Interviewer: What surface does this minibinder cover on its target, an anti-sigma factor from Actinomycetota?

The target sequence is: MSIALHLPAKPEYAALARTLAATIAARCELSYDRVEDARLAIDEAFNQVVLNAPADAEIVCTFLEEVGALEFMVQSRTLLESGLPTNTFSWTVLSALADELRATNVDGILTVVARVQEQHNEAA

The starting binder is: SEEEARRIDAAADELREIVSNHPEIEDDDKRLIYALLRRVKRSKDVEEKRKVLELALEIFEKVEEAIAAQ

Predicted structure:
Amino acid sequence: MSIALHLPAKPEYAALARTLAATIAARCELSYDRVEDARLAIDEAFNQVVLNAPADAEIVCTFLEEVGALEFMVQSRTLLESGLPTNTFSWTVLSALADELRATNVDGILTVVARVQEQHNEAA
Amino acid sequence: SEEEARRIDAAADELREIVSNHPEIEDDDKRLIYALLRRVKRSKDVEEKRKVLELALEIFEKVEEAIAAQ
């Protein structure tokens, strides 16, 4: 159960990614606060991927729905020679919003994956 | 320690109140700060609590500097 969104690698398209992420997170039965966390996380991930993409690149945002969790992937060709640096302000923000976070750069394709899950104690 | 965790949580509550009552902070900046403060209170690791609180404070300081420069 995945949905993919293909966008030009331009900052103005972050709003579409944010809107879809919020909609899908709500379908995952995430609380309002976790939906907001997911929206903020994909916004930061999208902006980092766009910042490092060549002007003619395409970004693919992929969303995997689960009950109580959303996983998203933001992927594009990249000008980076390695993965996203993990000692940056941006990485710290992403790490605080998401429960799981990783980034890879394979053959010039940057991929950022994040997972936001419900953390209320009522799961028992 | 549990006492340090409680002090960090109290500081997070204070910052949330300051931000929510601030007349000039934009909504998107407030939302980001709130999200970080939720992470502070949710974390069970005192070191993580402290680091995320420091991040929220850094964002607040940068936002206030930008407002003052107007």
């Amino acid at each position: 159960m995945s949905i993919a969104l293909h966008l030009p690698a331009k900052p103005e398209y972050a709003a579409l990614a944010r809107t879809l992420a919020a909609t899908i997170a709500a379908r995952c039965e995430l609380s309002y606060d976790r939906v907001e966390d997911a929206r903020l996380a994909i916004d930061e991930a999208f902006n980092q991927v766009v910042l490092n993409a060549p002007a003619d690149a395409e970004i693919v945002c992929t969303f995997l729905e689960e009950v109580g969790a959303l996983e998203f992937m933001v992927q594009s060709r990249t000008l980076l020679e390695s993965g996203l640096p993990t000692n940056t302000f941006s990485w710290t923000v992403l790490s605080a919003l998401a429960d799981e976070l990783r980034a890879t750069n394979v053959d010039g394709i940057l991929t950022v994956v994040a997972r936001v899950q419900e953390q209320h104690n009522e799961a028992a | 320690s549990e006492e340090e965790a409680r002090r960090i949580d109290a500081a997070a509550d204070e910052l949330r109140e300051i931000v929510s009552n601030h007349p000039e902070i934009e909504d998107d900046d407030k939302r980001l700060i709130y999200a970080l403060l939720r992470r502070v209170k949710r974390s069970k690791d005192v070191e993580e609590k402290r680091k995320v609180l420091e991040l929220a404070l850094e964002i607040f300081e940068k936002v206030e500097e930008a407002i003052a420069a107007q």

Designer: A mostly helical surface with two patches. The target's acidic Asp33, Glu36 and Asp37 face binder helix 2, while its largely nonpolar Phe89, Thr92, Val93 and Ala96 face helix 3. Every structure and binding effect discussed here is computed, not measured.

Interviewer: The first variant gives binder helix 3 glutamine in place of Lys51, valine in place of Ile59 and arginine in place of Lys62. What happens?

Designer: Computed binding goes up, making this the incumbent, the design that subsequent edits build on and are compared with. Arg62 rests against target Phe89, which lysine only grazed, plausibly because arginine's flat, charged end suits an aromatic ring. Val59 keeps contact with that ring, Gln51 has no steady partner, and binder Val52 leaves target Ala96.

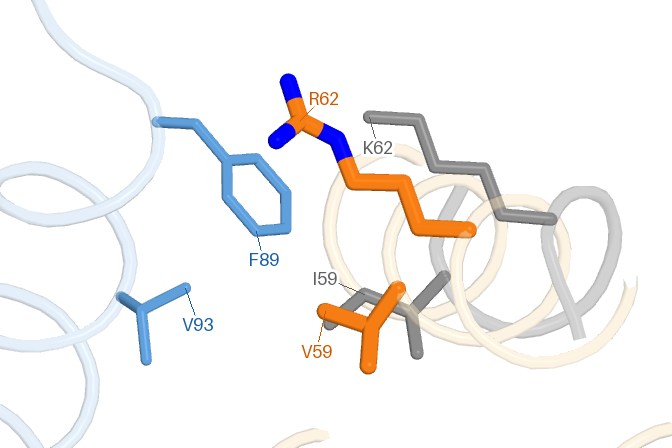
Valine in place of Ile59 and arginine in place of Lys62, with old side chains gray, new ones orange, and target Phe89 and Val93 blue. Throughout, dashed lines are the polar contacts of just the one model drawn; the text goes by what most predictions agree on, which may be fewer bonds.

Interviewer: What about serine in place of binder Arg39 and histidine in place of Lys44?

Designer: That scores far below the incumbent, with no reliable placement on the target. Binder Arg39, in helix 2, hydrogen-bonds to the backbone of target Ala96, probably beyond serine's reach. The loop residue Lys44 only brushes target Asn121.

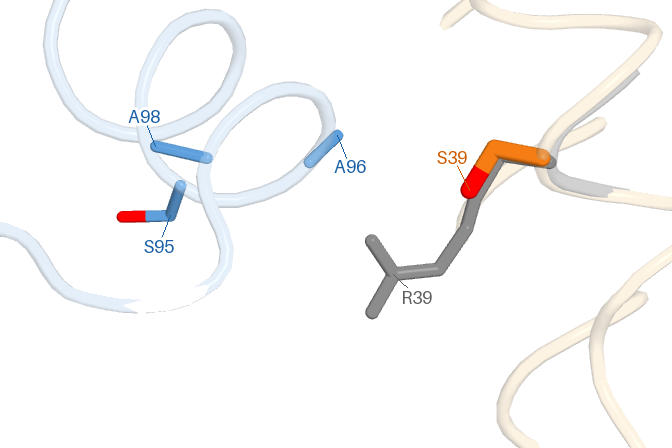
Serine in place of binder Arg39, with target Ser95, Ala96 and Ala98.

Interviewer: And glycine in place of Ala11, with arginine in place of Glu61?

Designer: The pair is predicted to be helpful and is kept. Neither position, in helices 1 and 3 respectively, steadily touches the target before or after, so contacts don't explain the gain.

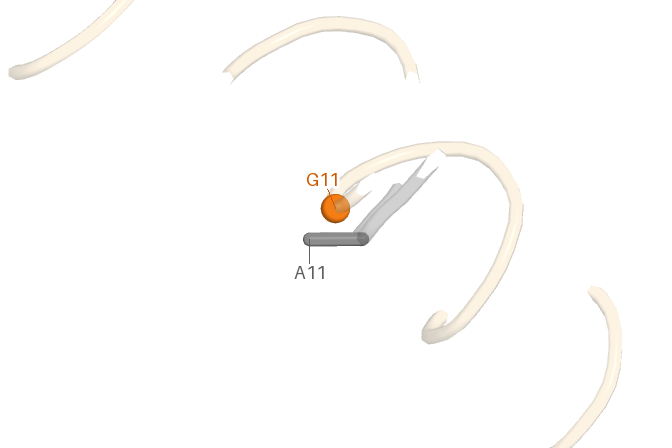
Glycine in place of Ala11, with no target residue nearby.

Interviewer: Next come histidine in place of Asp28, tyrosine in place of Val52, leucine in place of Glu58 and lysine in place of Arg62.

Designer: Computed binding goes down, so the incumbent stays. His28 gains a hydrogen bond to target Asp43, Tyr52 meets target Ala96, and positions 58 and 62 still touch target Phe89. But binder Arg39 takes over the salt bridge to target Asp37 from binder Arg42, and binder Arg38 loses its hydrogen bond to target Asp33. That rearrangement may outweigh the additions.

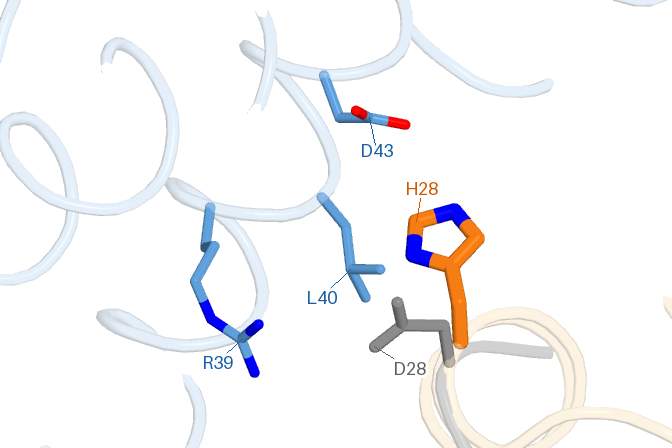
Histidine in place of Asp28, with target Arg39, Leu40 and Asp43.

Interviewer: How about tryptophan in place of both Arg31 and Arg62, glutamate in place of Arg38 and isoleucine in place of Lys44?

Designer: The set is predicted to be very harmful, leaving the pose uncertain. In the incumbent, Arg31 pairs with target Glu36, and Arg38 with target Asp33 and Asp37. Those acids would likely repel Glu38, though four edits share the blame.

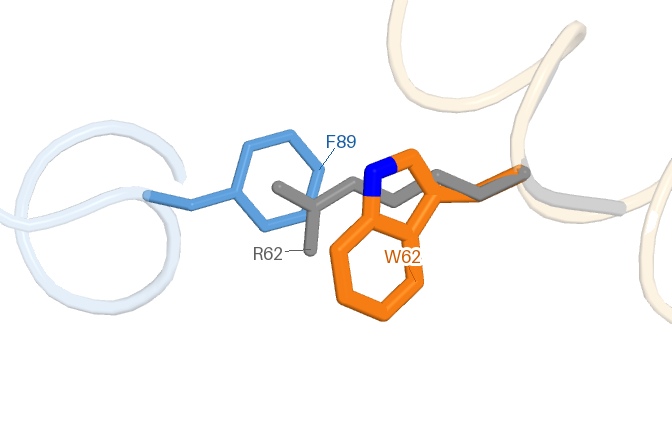
Tryptophan in place of Arg62, overlaid on the incumbent's pose beside target Phe89.

Interviewer: Proline in place of Arg38 and glutamine in place of Arg42?

Designer: Computed binding goes down sharply, and no dependable complex emerges. Both arginines form salt bridges to target Asp37, which neutral residues cannot do. Proline may also distort helix 2.

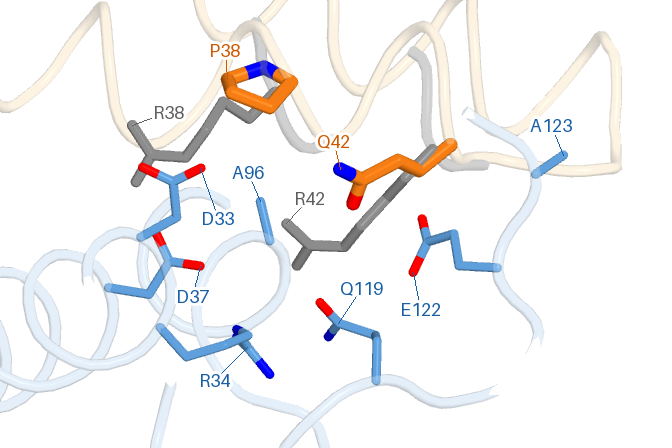
Proline in place of Arg38 and glutamine in place of Arg42, overlaid on the incumbent's pose near target Asp33, Arg34, Asp37 and Gln119.

Interviewer: Take alanine in place of both Glu26 and Val63, aspartate in place of Glu48 and tyrosine in place of Phe60.

Designer: This variant scores above the incumbent and succeeds it. Position 26 lies in a loop and the others in helix 3. None has a lasting target contact in either design, so the reason is unclear.

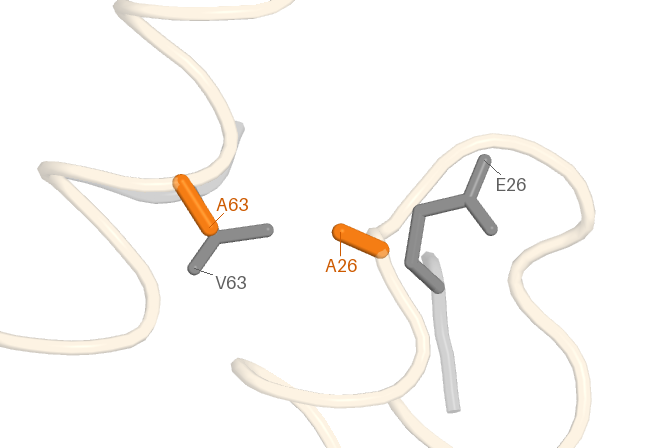
Alanine in place of Glu26 and Val63, with no target residue close enough to show.

Interviewer: What of tyrosine in place of Arg31, lysine in place of Arg38 and tryptophan in place of Glu58?

Designer: Together they score far below the incumbent, without a trustworthy pose. Tyrosine gives up the salt bridge to target Glu36, and tryptophan may crowd target Phe89, where Glu58 rests. Lysine keeps its position's positive charge.

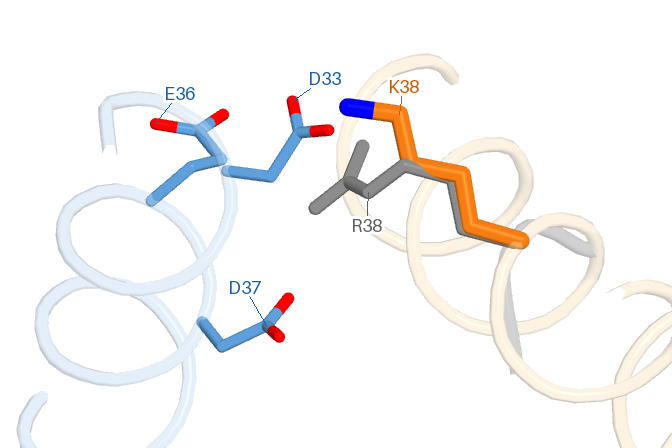
Lysine in place of Arg38, overlaid on the incumbent's pose by target Asp33, Glu36 and Asp37.

Interviewer: And lysine in place of Arg38 with isoleucine in place of Val40?

Designer: Computed binding goes up, and both helix 2 edits carry forward. Lys38 keeps the salt bridge to target Asp33 but loses arginine's bonds to that residue's backbone and to target Asp37. Position 40 stays off the interface. These contacts don't account for the gain, but lysine is evidently tolerated, which points to the aromatic edits in the previous variant.

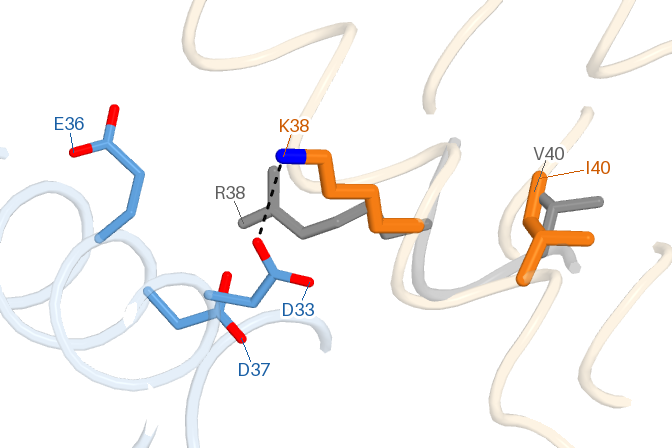
Lysine in place of Arg38 and isoleucine in place of Val40, with target Asp33, Glu36 and Asp37.

Interviewer: Now glutamate in place of Ala26, threonine in place of Ser43 and glutamate in place of Arg62.

Designer: They are predicted to be strongly harmful, and the binder's placement becomes doubtful. The two loop positions have no steady target partner, so I suspect the loss of Arg62 from target Phe89, whose ring face would suit a carboxylate poorly.

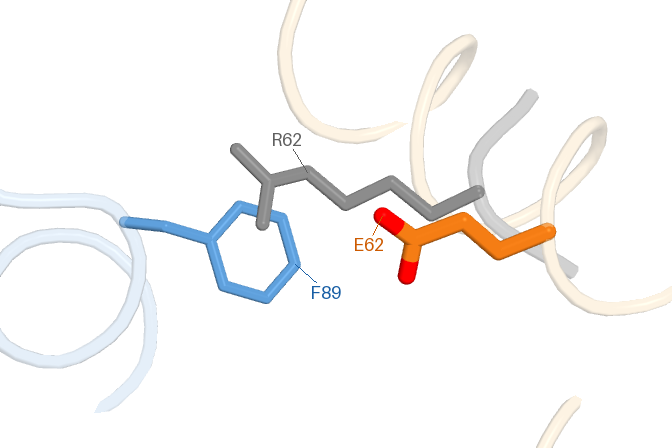
Glutamate in place of Arg62, beside target Phe89.

Interviewer: Phenylalanine in place of Leu32 and arginine in place of Lys41?

Designer: Computed binding goes far down, with no convincing pose. Both sit in helix 2, but only Leu32 has a steady contact, against target Val93. A larger, rigid ring may not fit there.

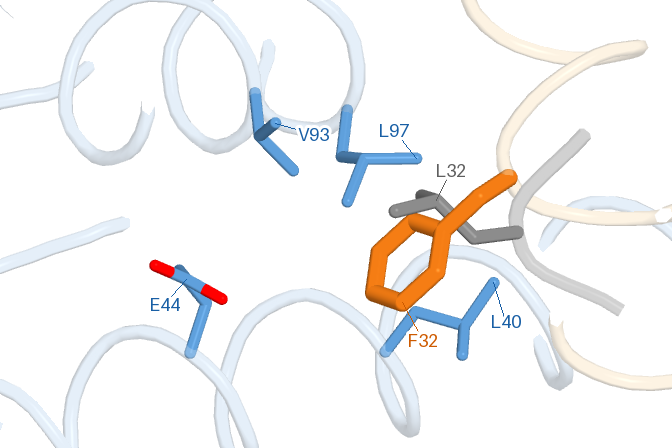
Phenylalanine in place of Leu32, with target Leu40, Glu44, Val93 and Leu97.

Interviewer: What does aspartate in place of both His22 and Arg31 do?

Designer: It is predicted to be harmless, scoring about level, and the incumbent stays. Binder Arg31 pairs with target Glu36 but lies near the positive target Arg39. Aspartate swaps the attraction and the repulsion, so the effects plausibly cancel. Loop position 22 remains without a partner.

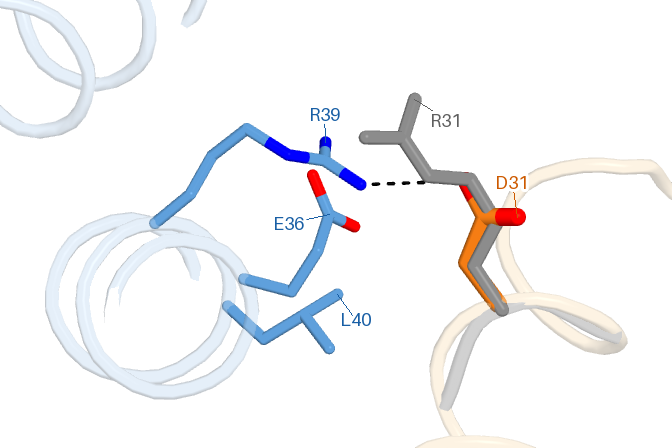
Aspartate in place of Arg31, with target Glu36, Arg39 and Leu40.

Interviewer: Consider glutamine in place of Arg31, lysine in place of Leu32 and arginine in place of Glu58.

Designer: That variant scores far below the incumbent and cannot be placed reliably. Burying a charge where Leu32 meets target Val93 is a likely cost, although the contacts with target Glu36 and Phe89 are also at stake.

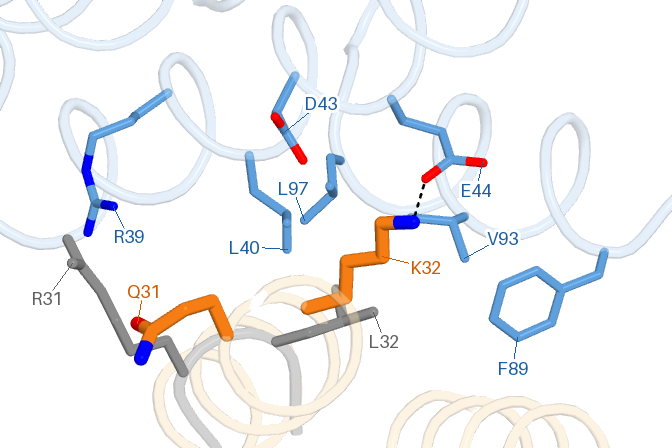
Lysine in place of Leu32 and glutamine in place of Arg31, near target Arg39, Leu40, Phe89 and Val93.

Interviewer: Alanine in place of Leu32 and asparagine in place of Arg42?

Designer: Computed binding goes down steeply, leaving the complex unresolved. Both side chains shorten. Alanine probably falls short of target Val93, while asparagine lacks Arg42's charge for target Asp37 and may miss its hydrogen bond to target Gln119.

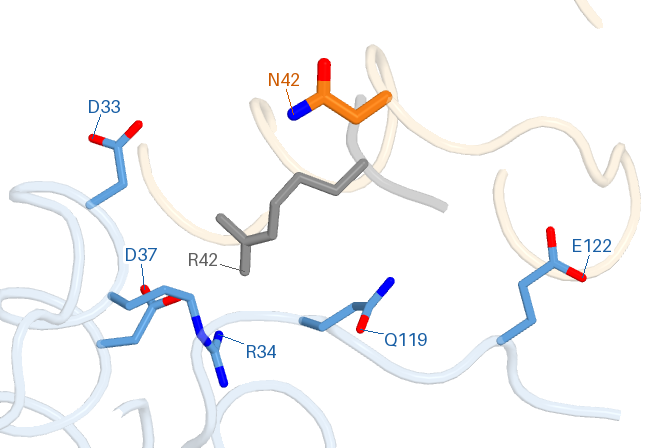
Asparagine in place of Arg42, near target Arg34, Asp37 and Gln119.

Interviewer: How do arginine in place of Lys38 and glutamate in place of Arg62 fare?

Designer: They score far below the incumbent. Arg38 recovers its bonds to target Asp37 and the Asp33 backbone, but Glu62 hardly reaches target Phe89. Since earlier incumbents carry Arg38, and Glu62 appears in another large drop, glutamate is the likelier cause.

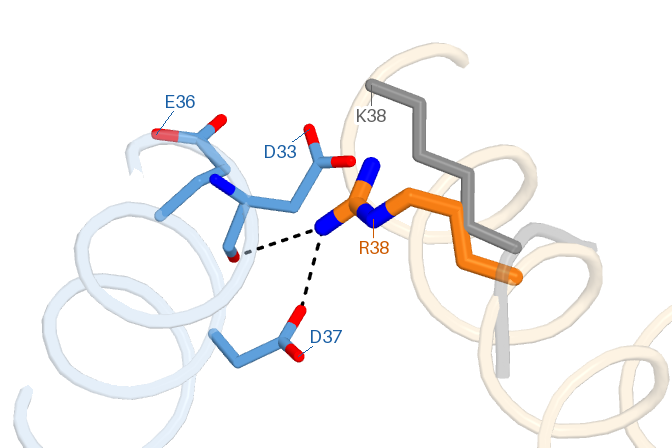
Arginine in place of Lys38, with target Asp33, Glu36 and Asp37.

Interviewer: And glutamine in place of Arg31 with lysine in place of binder Arg39?

Designer: The pair is predicted to be very harmful. Gln31 loses the salt bridge to target Glu36 and only skims target Arg39 and Leu40. Lys39 touches target Ala96 without arginine's hydrogen bond to its backbone, suggesting that charge alone may not suffice there.

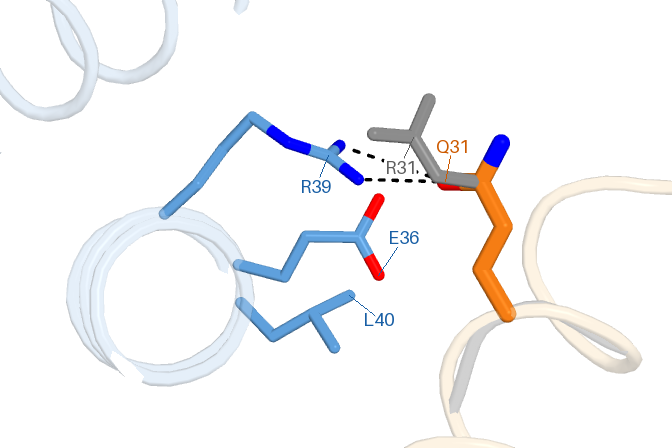
Glutamine in place of Arg31, with target Glu36, Arg39 and Leu40.

Interviewer: What about histidine in place of Arg42, glutamate in place of Leu55, isoleucine in place of Glu58 and valine in place of Arg62?

Designer: Computed binding goes down a long way, with no credible pose. Leu55, in helix 3, nestles against target Phe89, Thr92 and Val93, probably a poor home for a charge. Losing the arginines that engage target Asp37 and Phe89 may compound it.

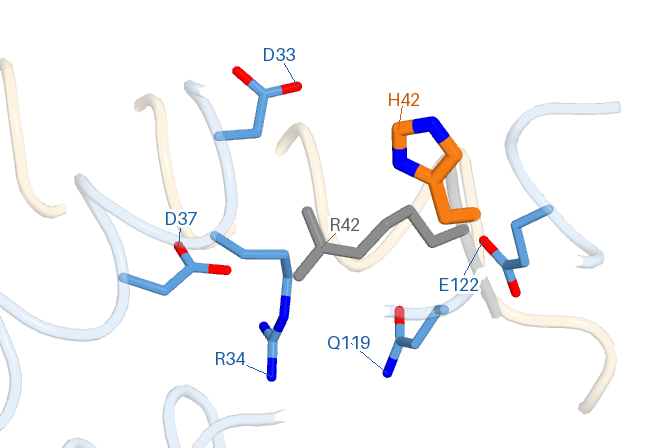
Histidine in place of Arg42, overlaid on the incumbent's pose near target Arg34, Asp37 and Gln119.

Interviewer: Methionine in place of Arg31, asparagine in place of Leu55 and lysine in place of Arg62?

Designer: This scores far below the incumbent, and its placement is uncertain. Asparagine is near leucine's size but polar, so it likely suits target Phe89 and Val93 badly. Two interface arginines also go, so no single edit can be blamed.

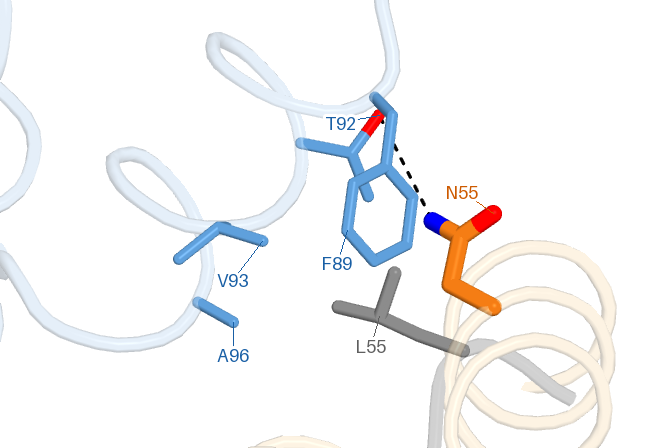
Asparagine in place of Leu55, with target Phe89, Thr92, Val93 and Ala96.

Interviewer: And serine in place of Lys44 with phenylalanine in place of Arg62?

Designer: They are predicted to be severely harmful, yielding no reliable complex. Lys44 only grazes target Glu122, so I infer that another ring cannot stand in for arginine against target Phe89. Still, every variant that alters Lys44 drops sharply, so it may matter too.

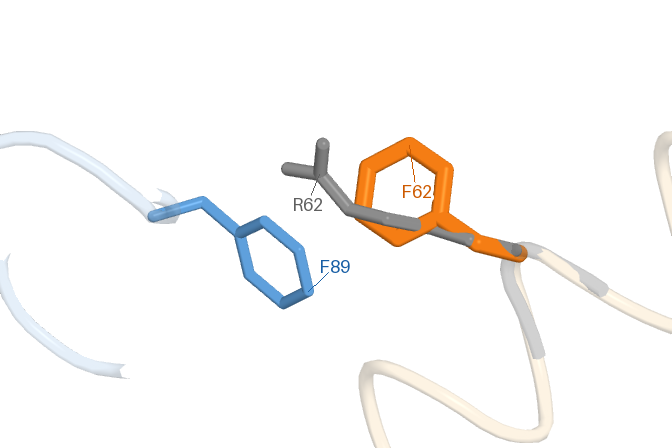
Phenylalanine in place of Arg62, overlaid on the incumbent's pose beside target Phe89.

Interviewer: Which design comes out best overall?

Designer: The incumbent that gains Lys38 and Ile40. It also carries Gly11, Ala26, Asp48, Gln51, Val59, Tyr60, Arg61, Arg62 and Ala63, and scores far above the start, with a confidently predicted interface.

Its sequence is: SEEEARRIDAGADELREIVSNHPEIADDDKRLIYALLKRIKRSKDVEDKRQVLELALEVYRRAEEAIAAQ

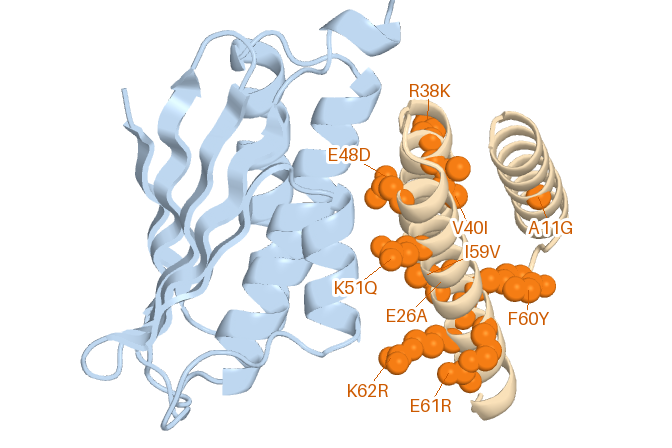
The whole final complex, with the target pale blue, the binder pale orange and side chains that differ from the start as orange spheres.

Interviewer: So what does this target want from a binder?

Designer: On helix 2, the predictions favor positive side chains: Lys38 for target Asp33, Arg42 for target Asp37 and Gln119, and binder Arg39 for the backbone of target Ala96. Position 31 appears to accept either charge. For the nonpolar patch, they favor leucines at binder positions 32 and 55, with binder Glu58, Val59 and Arg62 around target Phe89.

The edits come in groups, so these preferences are inferences. The predictions argue against neutral or acidic residues at 38 and 42, neutral ones at 31, polar ones at 32 and 55, resizing Leu32, and giving up the binder's Arg39 or Arg62.